# Tuning a minibinder against a 2-oxoacid dehydrogenase acyltransferase domain

The target is a 2-oxoacid dehydrogenase acyltransferase catalytic domain-containing protein from Hyphomicrobiales.

Target sequence: MSRSFTEVPLTPLRKAIAARMTYANQTIPHFRLVANIEVDALLRWRAAINEANPVAKISVNDCFIKAVAVSLIDTPALNAQMTETAIHRFHSADISVVIAVEGGLATPVVRGADVKSVVSISAEVRDFAERAGRNALKMSEISGGSFSISNLGGYGVEQFDAIINPPQCAILAIGSASPRVVADRSGKTQIATMLTCTLSVDHRAVDGVEASKFLQSLRGAVSDPDRLR

Starting minibinder sequence: SEAEDNAMVEKVLEDMLQIIIEGDFESFDLEKYGLTEKQLEKLYANLKSQIKALEALGIKDFEYQKILQFLRYNLHQIKEQIEEIRRKRQ

A model of the two together, with the target as the first chain:
């Protein structure tokens, strides 16, 4: 007799979704770079703002949205979309983010994140989450981003490789923050709060030097959080 | 008739599938179909069932989530159209 199982049908909708995801994964030559980033300064900065202004309720994710936005301005090649005939490099950082909402996830675009304060970004993200929970996000609010952030740190994932969100040319995967033993150039050990970022790029549009400069800029922004205001 | 209602609902669903395949989510306009209350109720039940099945998968990929949000948004629009029809009847 056959093994016990639960059948989950491949409906026409599910087949269409699978085909589209398979096509995106097979046609984009992903190239990936990993960076371990110390976040102690960022965490202290965030905590100080929230203590001084409790209604702000800034999350670590909000801080990373701004840090990525600043880094995209520093490295315009990453702030791009791929078309059949051209690479479009954008002058504002419109960042697609994954946020938790009642009933699942939403992927709104924080537009012009490079010119918004972290407090303003946080308020915008909370507004997206509320409206997504009642299914009131418009398609125009989730389309047209030039870069994506996926953060699985809340699920305890140390590191993961995200799939690029077409037609965007890059995505940043953020792992969980945890204490780690680290060493400086002199060999002195210390305990630092670290997380692992994995940058995936469409190698047709972004080379390794451009990608590495983005990660350098990101590390700098996280280490000097006064840039995030 | 029942058969005509089912055919219209199937047409709307097929059009939504084509939108998903092409990734042209902003081009879909539920209002262009002029659906009756009964047709909207049938579409609502079908779409709600499919959304719940998709949510149970827990897939976090951006492309997947864009499709899910497309479906959720239109489910909300269907509900609002049904409520408007019922308000006007009062």
């Amino acid at each position: 007799m056959s093994r016990s199982f639960t059948e989950v049908p491949l409906t026409p909708l599910r087949k269409a979704i699978a085909a589209r995801m398979t096509y995106a994964n097979q046609t984009i030559p992903h190239f990936r770079l990993v960076a371990n980033i110390e976040v102690d300064a960022l965490l202290r900065w965030r905590a100080a703002i929230n203590e001084a202004n409790p209604v702000a309720k800034i999350s670590v994710n909000d801080c990373f949205i701004k840090a990525v936005a600043v880094s995209l301005i520093d490295t315009p090649a990453l702030n791009a979309q791929m078309t059949e005939t051209a690479i479009h490099r954008f002058h504002s950082a419109d960042i697609s983010v994954v946020i938790a909402v009642e009933g699942g996830l939403a992927t709104p675009v924080v537009r012009g994140a490079d010119v918004k304060s972290v407090v303003s970004i946080s308020a915008e993200v909370r507004d997206f989450a509320e409206r997504a929970g009642r299914n009131a996000l418009k398609m125009s609010e989730i389309s047209g981003g030039s870069f994506s952030i996926s953060n699985l740190g809340g699920y305890g994932v140390e590191q993961f490789d995200a799939i690029i969100n077409p037609p965007q040319c890059a995505i940043l995967a953020i792992g969980s923050a945890s204490p780690r033993v680290v060493a400086d150039r002199s060999g002195k050990t210390q305990i630092a709060t670290m997380l692992t970022c994995t940058l995936s790029v469409d190698h047709r549009a972004v080379d390794g030097v451009e990608a590495s400069k983005f990660l350098q800029s990101l590390r700098g922004a996280v280490s000097d959080p006064d840039r995030l205001r | 008739s029942e058969a005509e209602d089912n055919a219209m609902v199937e047409k709307v669903l097929e059009d939504m599938l084509q939108i998903i395949i092409e990734g042209d989510f902003e081009s879909f306009d539920l209002e262009k179909y002029g659906l009756t209350e009964k047709q909207l109720e049938k579409l609502y039940a079908n779409l709600k069932s499919q959304i719940k099945a998709l949510e149970a998968l827990g897939i976090k990929d951006f492309e997947y989530q864009k499709i899910l949000q497309f479906l959720r948004y239109n489910l909300h629009q269907i509900k609002e159209q049904i409520e408007e029809i019922r308000r006007k009847r009062q």

Every structure described here, and every gain, loss or lack of change, is computed rather than measured.

## Round 1: I20D and L57E

Combining I20D in the binder's first helix with L57E in its second makes the modelled interaction weaker. In the starting design, Ile20 rests against target Ala16 and Leu57 against target Arg14. The variant has no reliable bound structure, so its contacts are unknown. Putting a charge beside the nonpolar alanine may be costly, but the two mutations cannot be judged separately. The starting sequence remains the best design so far.

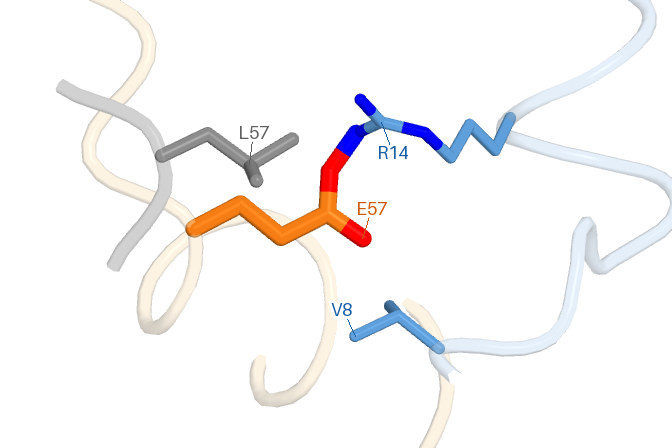
L57E near target Val8 and Arg14, with the old side chain in gray, the new one in orange and target residues in blue. Only one of the repeated predictions is pictured each time, with dashes for its possible hydrogen bonds; some don't hold up in repeat predictions, and the text doesn't count them.

## Round 2: F62N

F62N, in the third helix, is disfavored by the calculation. Binder Phe62 sits among many target residues, including Val98, Thr107, Ile149, Asn165 and Ile171. With asparagine there, the binder cannot be placed on the target with confidence. A small polar amide is probably a poor substitute for a ring that fills this partly hydrophobic pocket, and Phe62 stays.

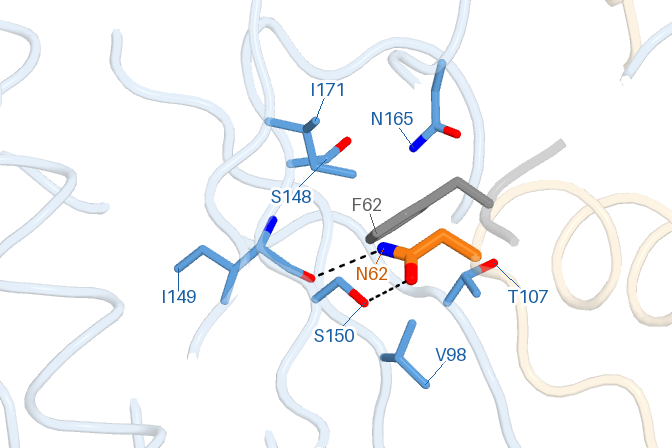
F62N among target residues including Val98, Thr107, Asn165 and Ile171.

## Round 3: L17M

The first-helix mutation L17M is predicted to be tolerated, with no clear gain. Binder Leu17 touches target Pro12 and Leu13, and methionine keeps both while also reaching Ala16. Elsewhere, binder Glu22 gains a backbone hydrogen bond to target Arg20, but binder Phe62 loses touch with target Ile149 and Ile171. These shifts may offset one another. Leucine is retained.

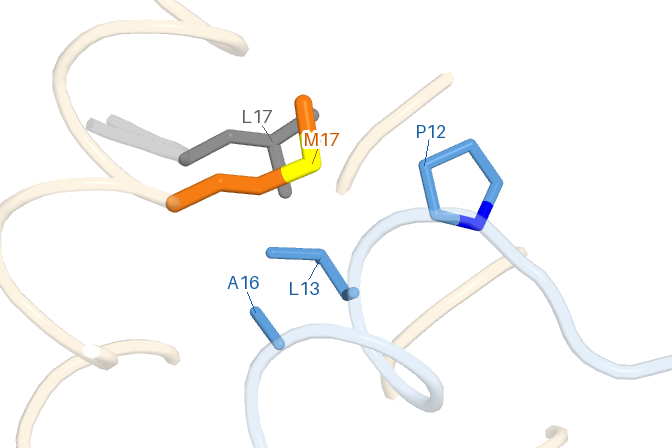
L17M beside target Pro12, Leu13 and Ala16.

## Round 4: L43Y

With L43Y in the second helix, the modelled interaction stays about the same. Neither leucine nor tyrosine makes a lasting contact with the target from this position, which likely explains why a large change in side chain matters so little. The mutation is not carried forward.

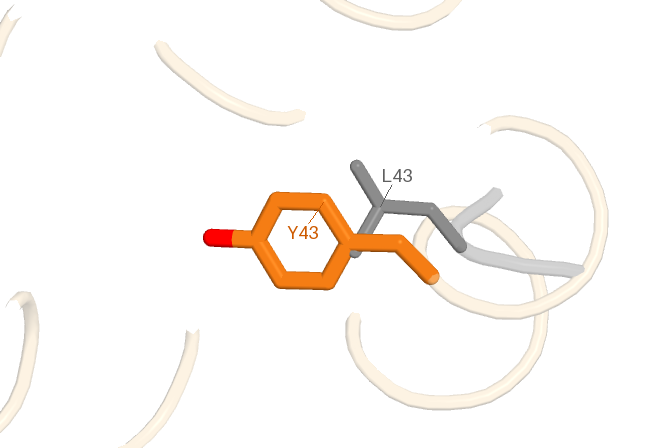
L43Y, with no target residue near enough to be drawn.

## Round 5: L57Y

The calculation is indifferent to L57Y in the second helix. Tyrosine lies against target Arg14 just as leucine does, and its hydroxyl finds no hydrogen-bond partner on the target. Either an aliphatic or an aromatic surface seems adequate beside this arginine. The best design so far is unchanged.

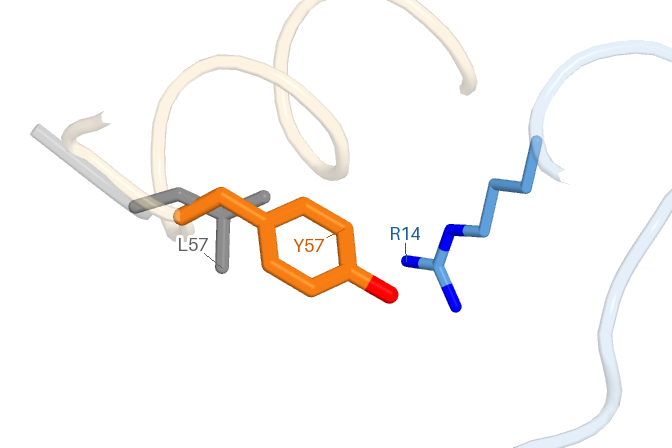
L57Y next to target Arg14.

## Round 6: L71I

L71I, in the third helix, is predicted to be neutral. Both isomers touch target Leu13, so moving the side chain's branch point preserves the hydrophobic contact. Binder Gln50 gains a hydrogen bond to the backbone of that target leucine, while binder Lys66 loses its bonds to target Asn165 and Pro166. With no net benefit, Leu71 is kept.

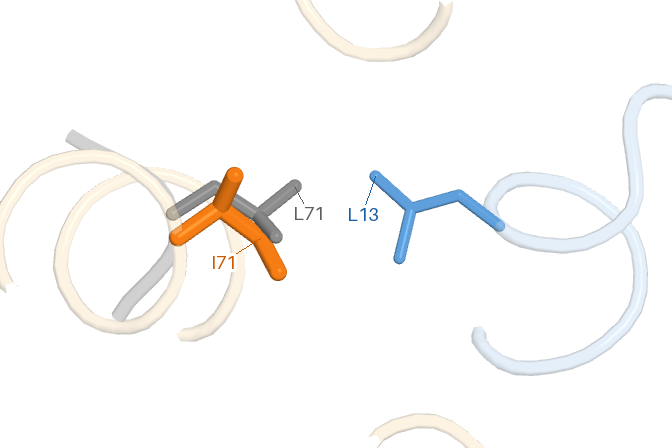
L71I next to target Leu13.

## Round 7: E26R

Reversing a charge with E26R, in the loop after the first helix, is predicted to be damaging. Binder Glu26 lies against target Met139 and Ser140, whereas the arginine variant yields no trustworthy bound arrangement. Glutamate has no salt bridge with the target to lose here, so the contacts do not reveal whether charge, length or loop shape is responsible. The mutation is dropped.

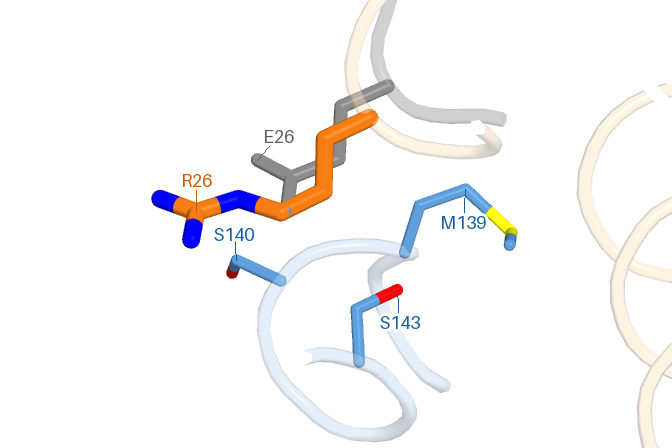
E26R near target Met139, Ser140 and Ser143.

## Round 8: L17F and G23I

The modelled interaction gets weaker when L17F in the first helix is paired with G23I in the following loop. Beforehand, binder Leu17 meets target Pro12 and Leu13, and binder Gly23 only grazes target Arg20. The variant's placement is too uncertain to interpret. A rigid ring might crowd position 17, or the loop might need glycine's backbone freedom. Neither mutation is kept.

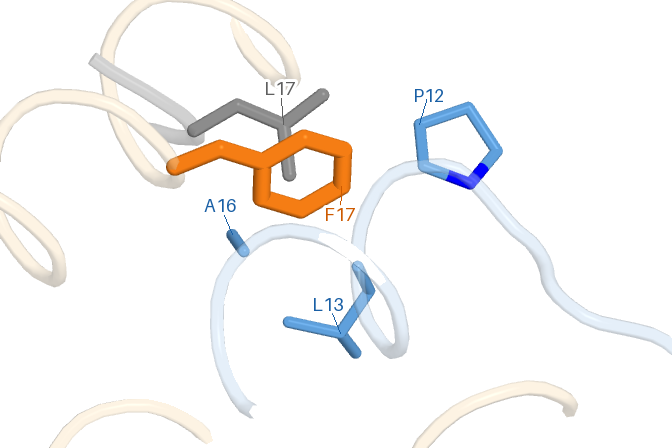
L17F beside target Pro12, Leu13 and Ala16.

## Round 9: H76Y

H76Y, in the third helix, is favored by the calculation. Histidine touches only target Asn135, while tyrosine covers both Asn135 and Ala136. The larger ring probably helps by spreading over more of this target loop, including the small nonpolar alanine. The Tyr76 variant becomes the best design so far.

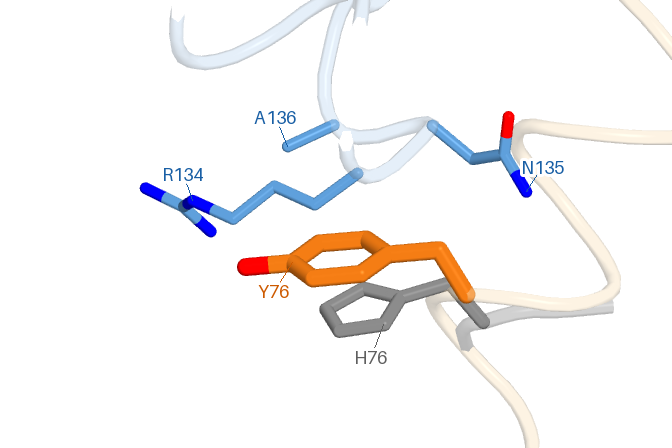
H76Y alongside target Arg134, Asn135 and Ala136.

## Round 10: E26K and F70W

Together, the loop mutation E26K and the third-helix mutation F70W leave predicted binding essentially unchanged. In the best design so far, Glu26 touches target Met139 and Ser140 and hydrogen-bonds to Ser143, whereas lysine merely brushes Ser143. Binder Trp70 keeps phenylalanine's contact with target Met139, which gains binder Tyr73 as a neighbor and loses binder Phe25. The bigger ring could be compensating for lost loop contacts, but neither mutation is tested alone. Both are set aside.

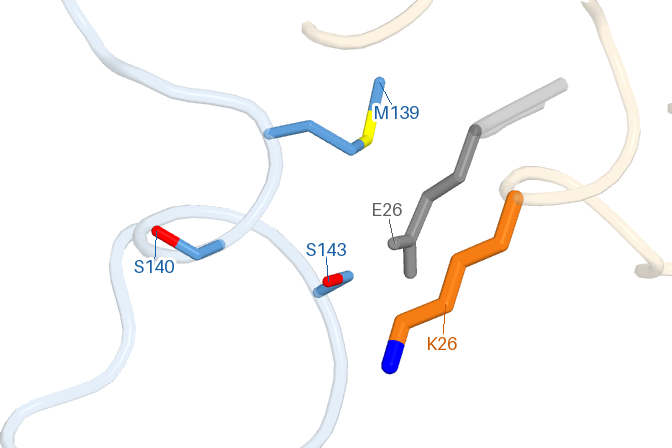
E26K near target Met139, Ser140 and Ser143.

## Round 11: F25Y

Adding a hydroxyl through F25Y, in the loop after the first helix, makes the modelled interaction stronger. Both rings lie against target Met139, and no new hydrogen bond to the target appears, so the contacts do not explain the gain. Tyr25 joins Tyr76 in the best design so far.

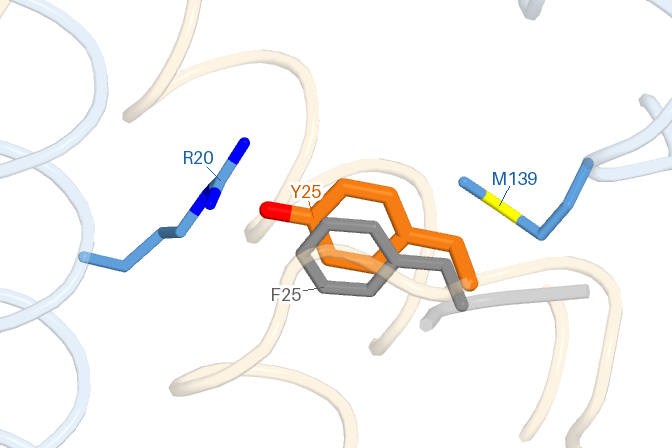
F25Y with target Arg20 and Met139.

## Round 12: E26Y and Q65I

E26Y in the loop and Q65I in the third helix are, as a pair, strongly disfavored by the calculation. Tyr26 touches target Met139, Ile142 and Ser143 but lacks glutamate's hydrogen bond to Ser143. Ile65 touches target Val98, Leu105, Ala106 and Thr107, but its side chain cannot reproduce glutamine's bond to the Leu105 backbone. Binder Tyr25 also loses target Met139. Extra nonpolar contact apparently fails to repay these losses, though the blame cannot be divided. Glu26 and Gln65 stay.

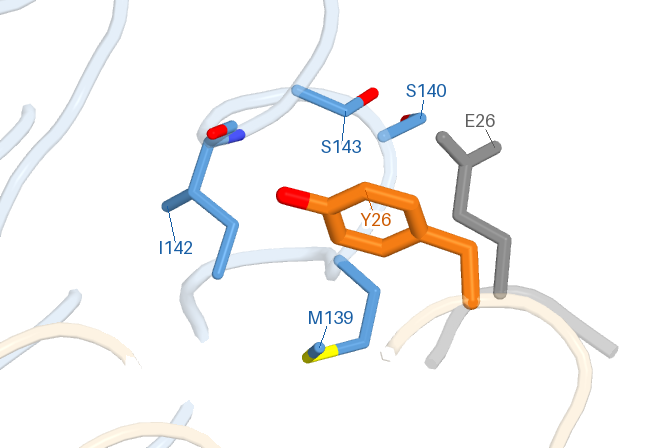
E26Y near target Met139, Ser140, Ile142 and Ser143.

## Round 13: L54F

L54F, in the second helix, is predicted to be highly damaging. Leucine touches only target Ile17, while phenylalanine also reaches target Leu13 and Arg14. Meanwhile, binder Ile20 loses its own contact with target Ile17. One reading is that the ring lacks room among its present neighbors and disturbs their packing, so that touching more residues does not mean fitting better. The mutation is not adopted in this round.

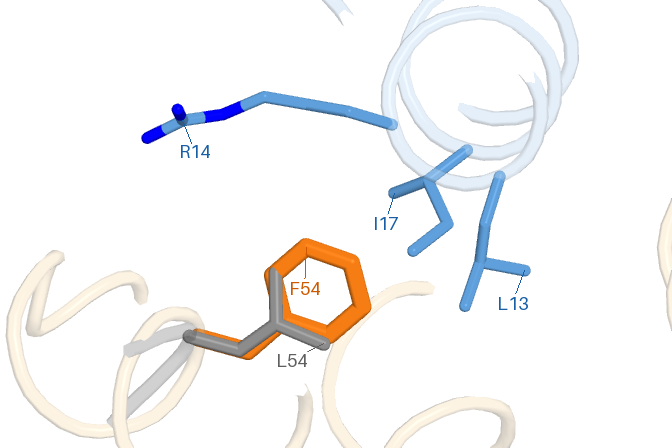
L54F against target Leu13, Arg14 and Ile17.

## Round 14: I67D

The modelled interaction becomes much weaker with I67D in the third helix. Binder Ile67 nestles against target Ile17 and Arg20. Aspartate forms a salt bridge with that arginine but remains against the isoleucine, and shedding water from a carboxylate in such a nonpolar spot probably costs more than the ion pair returns. Binder Glu26 also loses its hydrogen bond to target Ser143. Ile67 is retained.

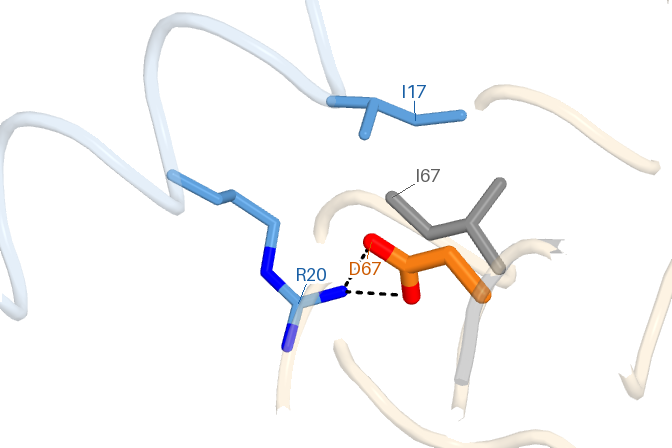
I67D beside target Ile17 and Arg20.

## Round 15: F62Y

F62Y, in the third helix, is heavily disfavored by the calculation. Tyrosine keeps phenylalanine's contacts with target Val98, Asn165 and Ile171 but loses Thr107, and binder Lys66 no longer hydrogen-bonds to target Asn165 or the Pro166 backbone. Taken with F62N, this suggests a pocket that suits a plain nonpolar ring and accommodates polar groups badly. The best design so far keeps Phe62.

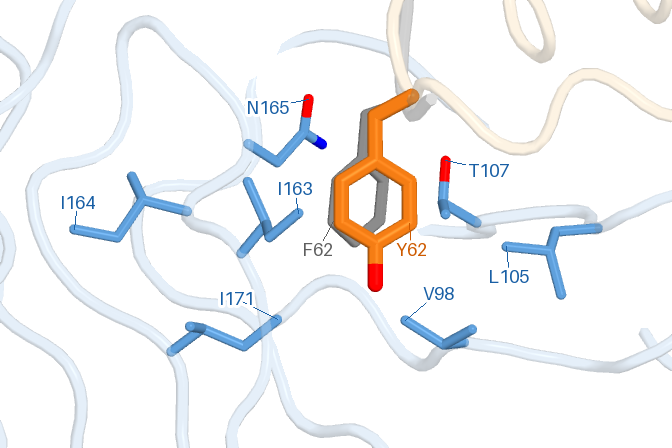
F62Y among target residues including Val98, Thr107, Asn165 and Ile171.

## Round 16: L17A and L54F

Pairing L17A in the first helix with L54F in the second is predicted to be advantageous. Binder Ala17 still touches target Pro12 and Leu13, giving up Ala16, and binder Phe54 again spans target Leu13, Arg14 and Ile17. This time binder Ile20 holds on to target Ile17 and adds Arg20. Binder Glu14 also reaches target Pro12, and binder Gln50 hydrogen-bonds to target Thr11.

Only L17A separates this variant from that of round 13, so the effect of Phe54 depends on position 17. Trimming the leucine plausibly makes room for the ring as both helices close around the target. Alanine's value without Phe54 is untested. Both mutations enter the best design so far.

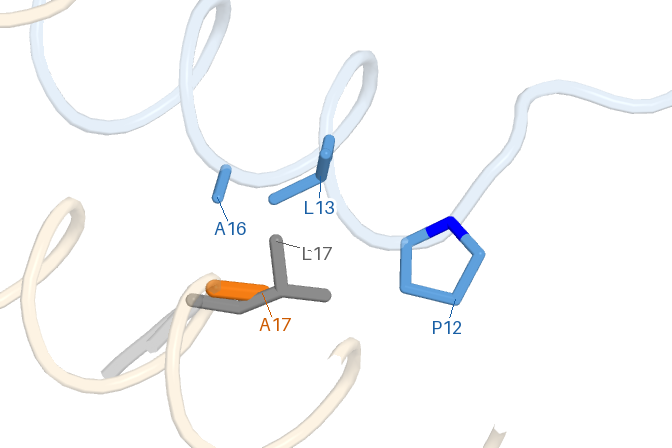
L17A beside target Pro12, Leu13 and Ala16.

## Round 17: L13R and F54W

L13R in the binder's first helix, together with F54W in its second, makes the modelled interaction far weaker. Binder position 13 only skims the target with either side chain. Trp54 meets the same target residues as phenylalanine, but binder Glu14 loses target Pro12, and binder Gln50 no longer rests against target Thr11 and Leu13. The indole may overfill the space, although a contribution from the new arginine cannot be excluded. Neither mutation is kept.

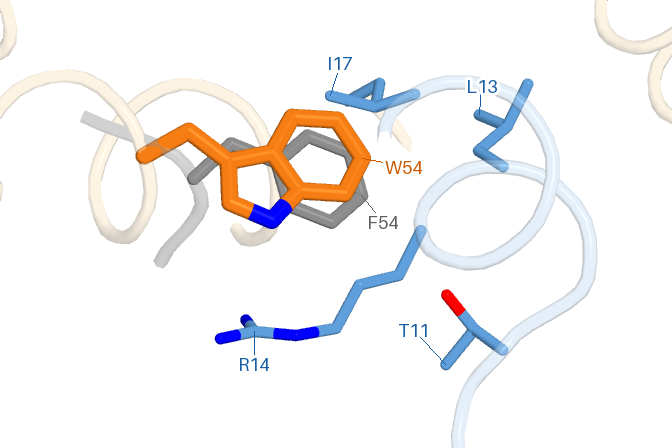
F54W with target Thr11, Leu13, Arg14 and Ile17.

## The resulting design: L17A, F25Y, L54F and H76Y

The best design overall is the one from round 16, and its predicted interaction is far stronger than that of the starting sequence.

Final sequence: SEAEDNAMVEKVLEDMAQIIIEGDYESFDLEKYGLTEKQLEKLYANLKSQIKAFEALGIKDFEYQKILQFLRYNLYQIKEQIEEIRRKRQ

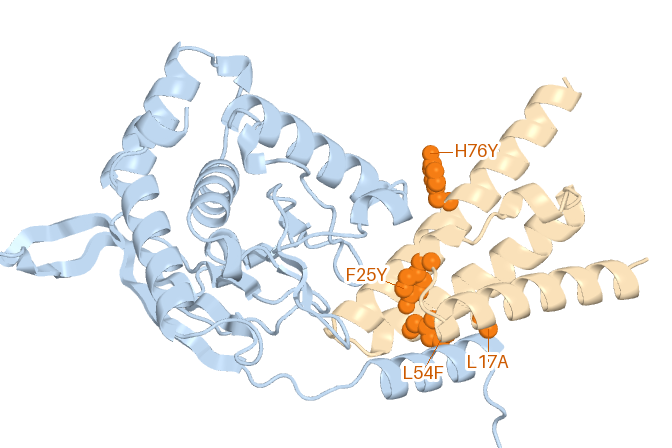
The whole final complex, with the target in pale blue, the binder in pale orange and the side chains that differ from the start as orange spheres.

## What this target wants from a binder

Along the target helix bearing Leu13, Ala16 and Ile17, the predictions favor nonpolar side chains of matched size. Binder Ile20, Ile21, Tyr64, Ile67 and Leu71 line this surface, and Phe54 is favored alongside Ala17 but not Leu17. Target Arg20 has a salt-bridge partner in binder Glu63, and offering it another from position 67 is strongly disfavored.

At the pocket formed by target Val98, Thr107, Asn165 and Ile171, the calculation prefers phenylalanine at binder position 62 over asparagine or tyrosine. Nearby, binder Gln65 and Gln69 supply hydrogen bonds to the backbone of target Leu105 and Thr107, respectively.

From target Asn135 to Ser143, the favored design presents aromatic rings at binder positions 25, 70, 73 and 76, with tyrosine predicted to be advantageous at 25 and 76. Binder Glu26 adds a hydrogen bond to target Ser143, and no variant replacing it comes out ahead.

The predictions argue against placing acids on the target's hydrophobic helix face, trading hydrogen bonds for bulk, and enlarging a tightly packed side chain without making room for it.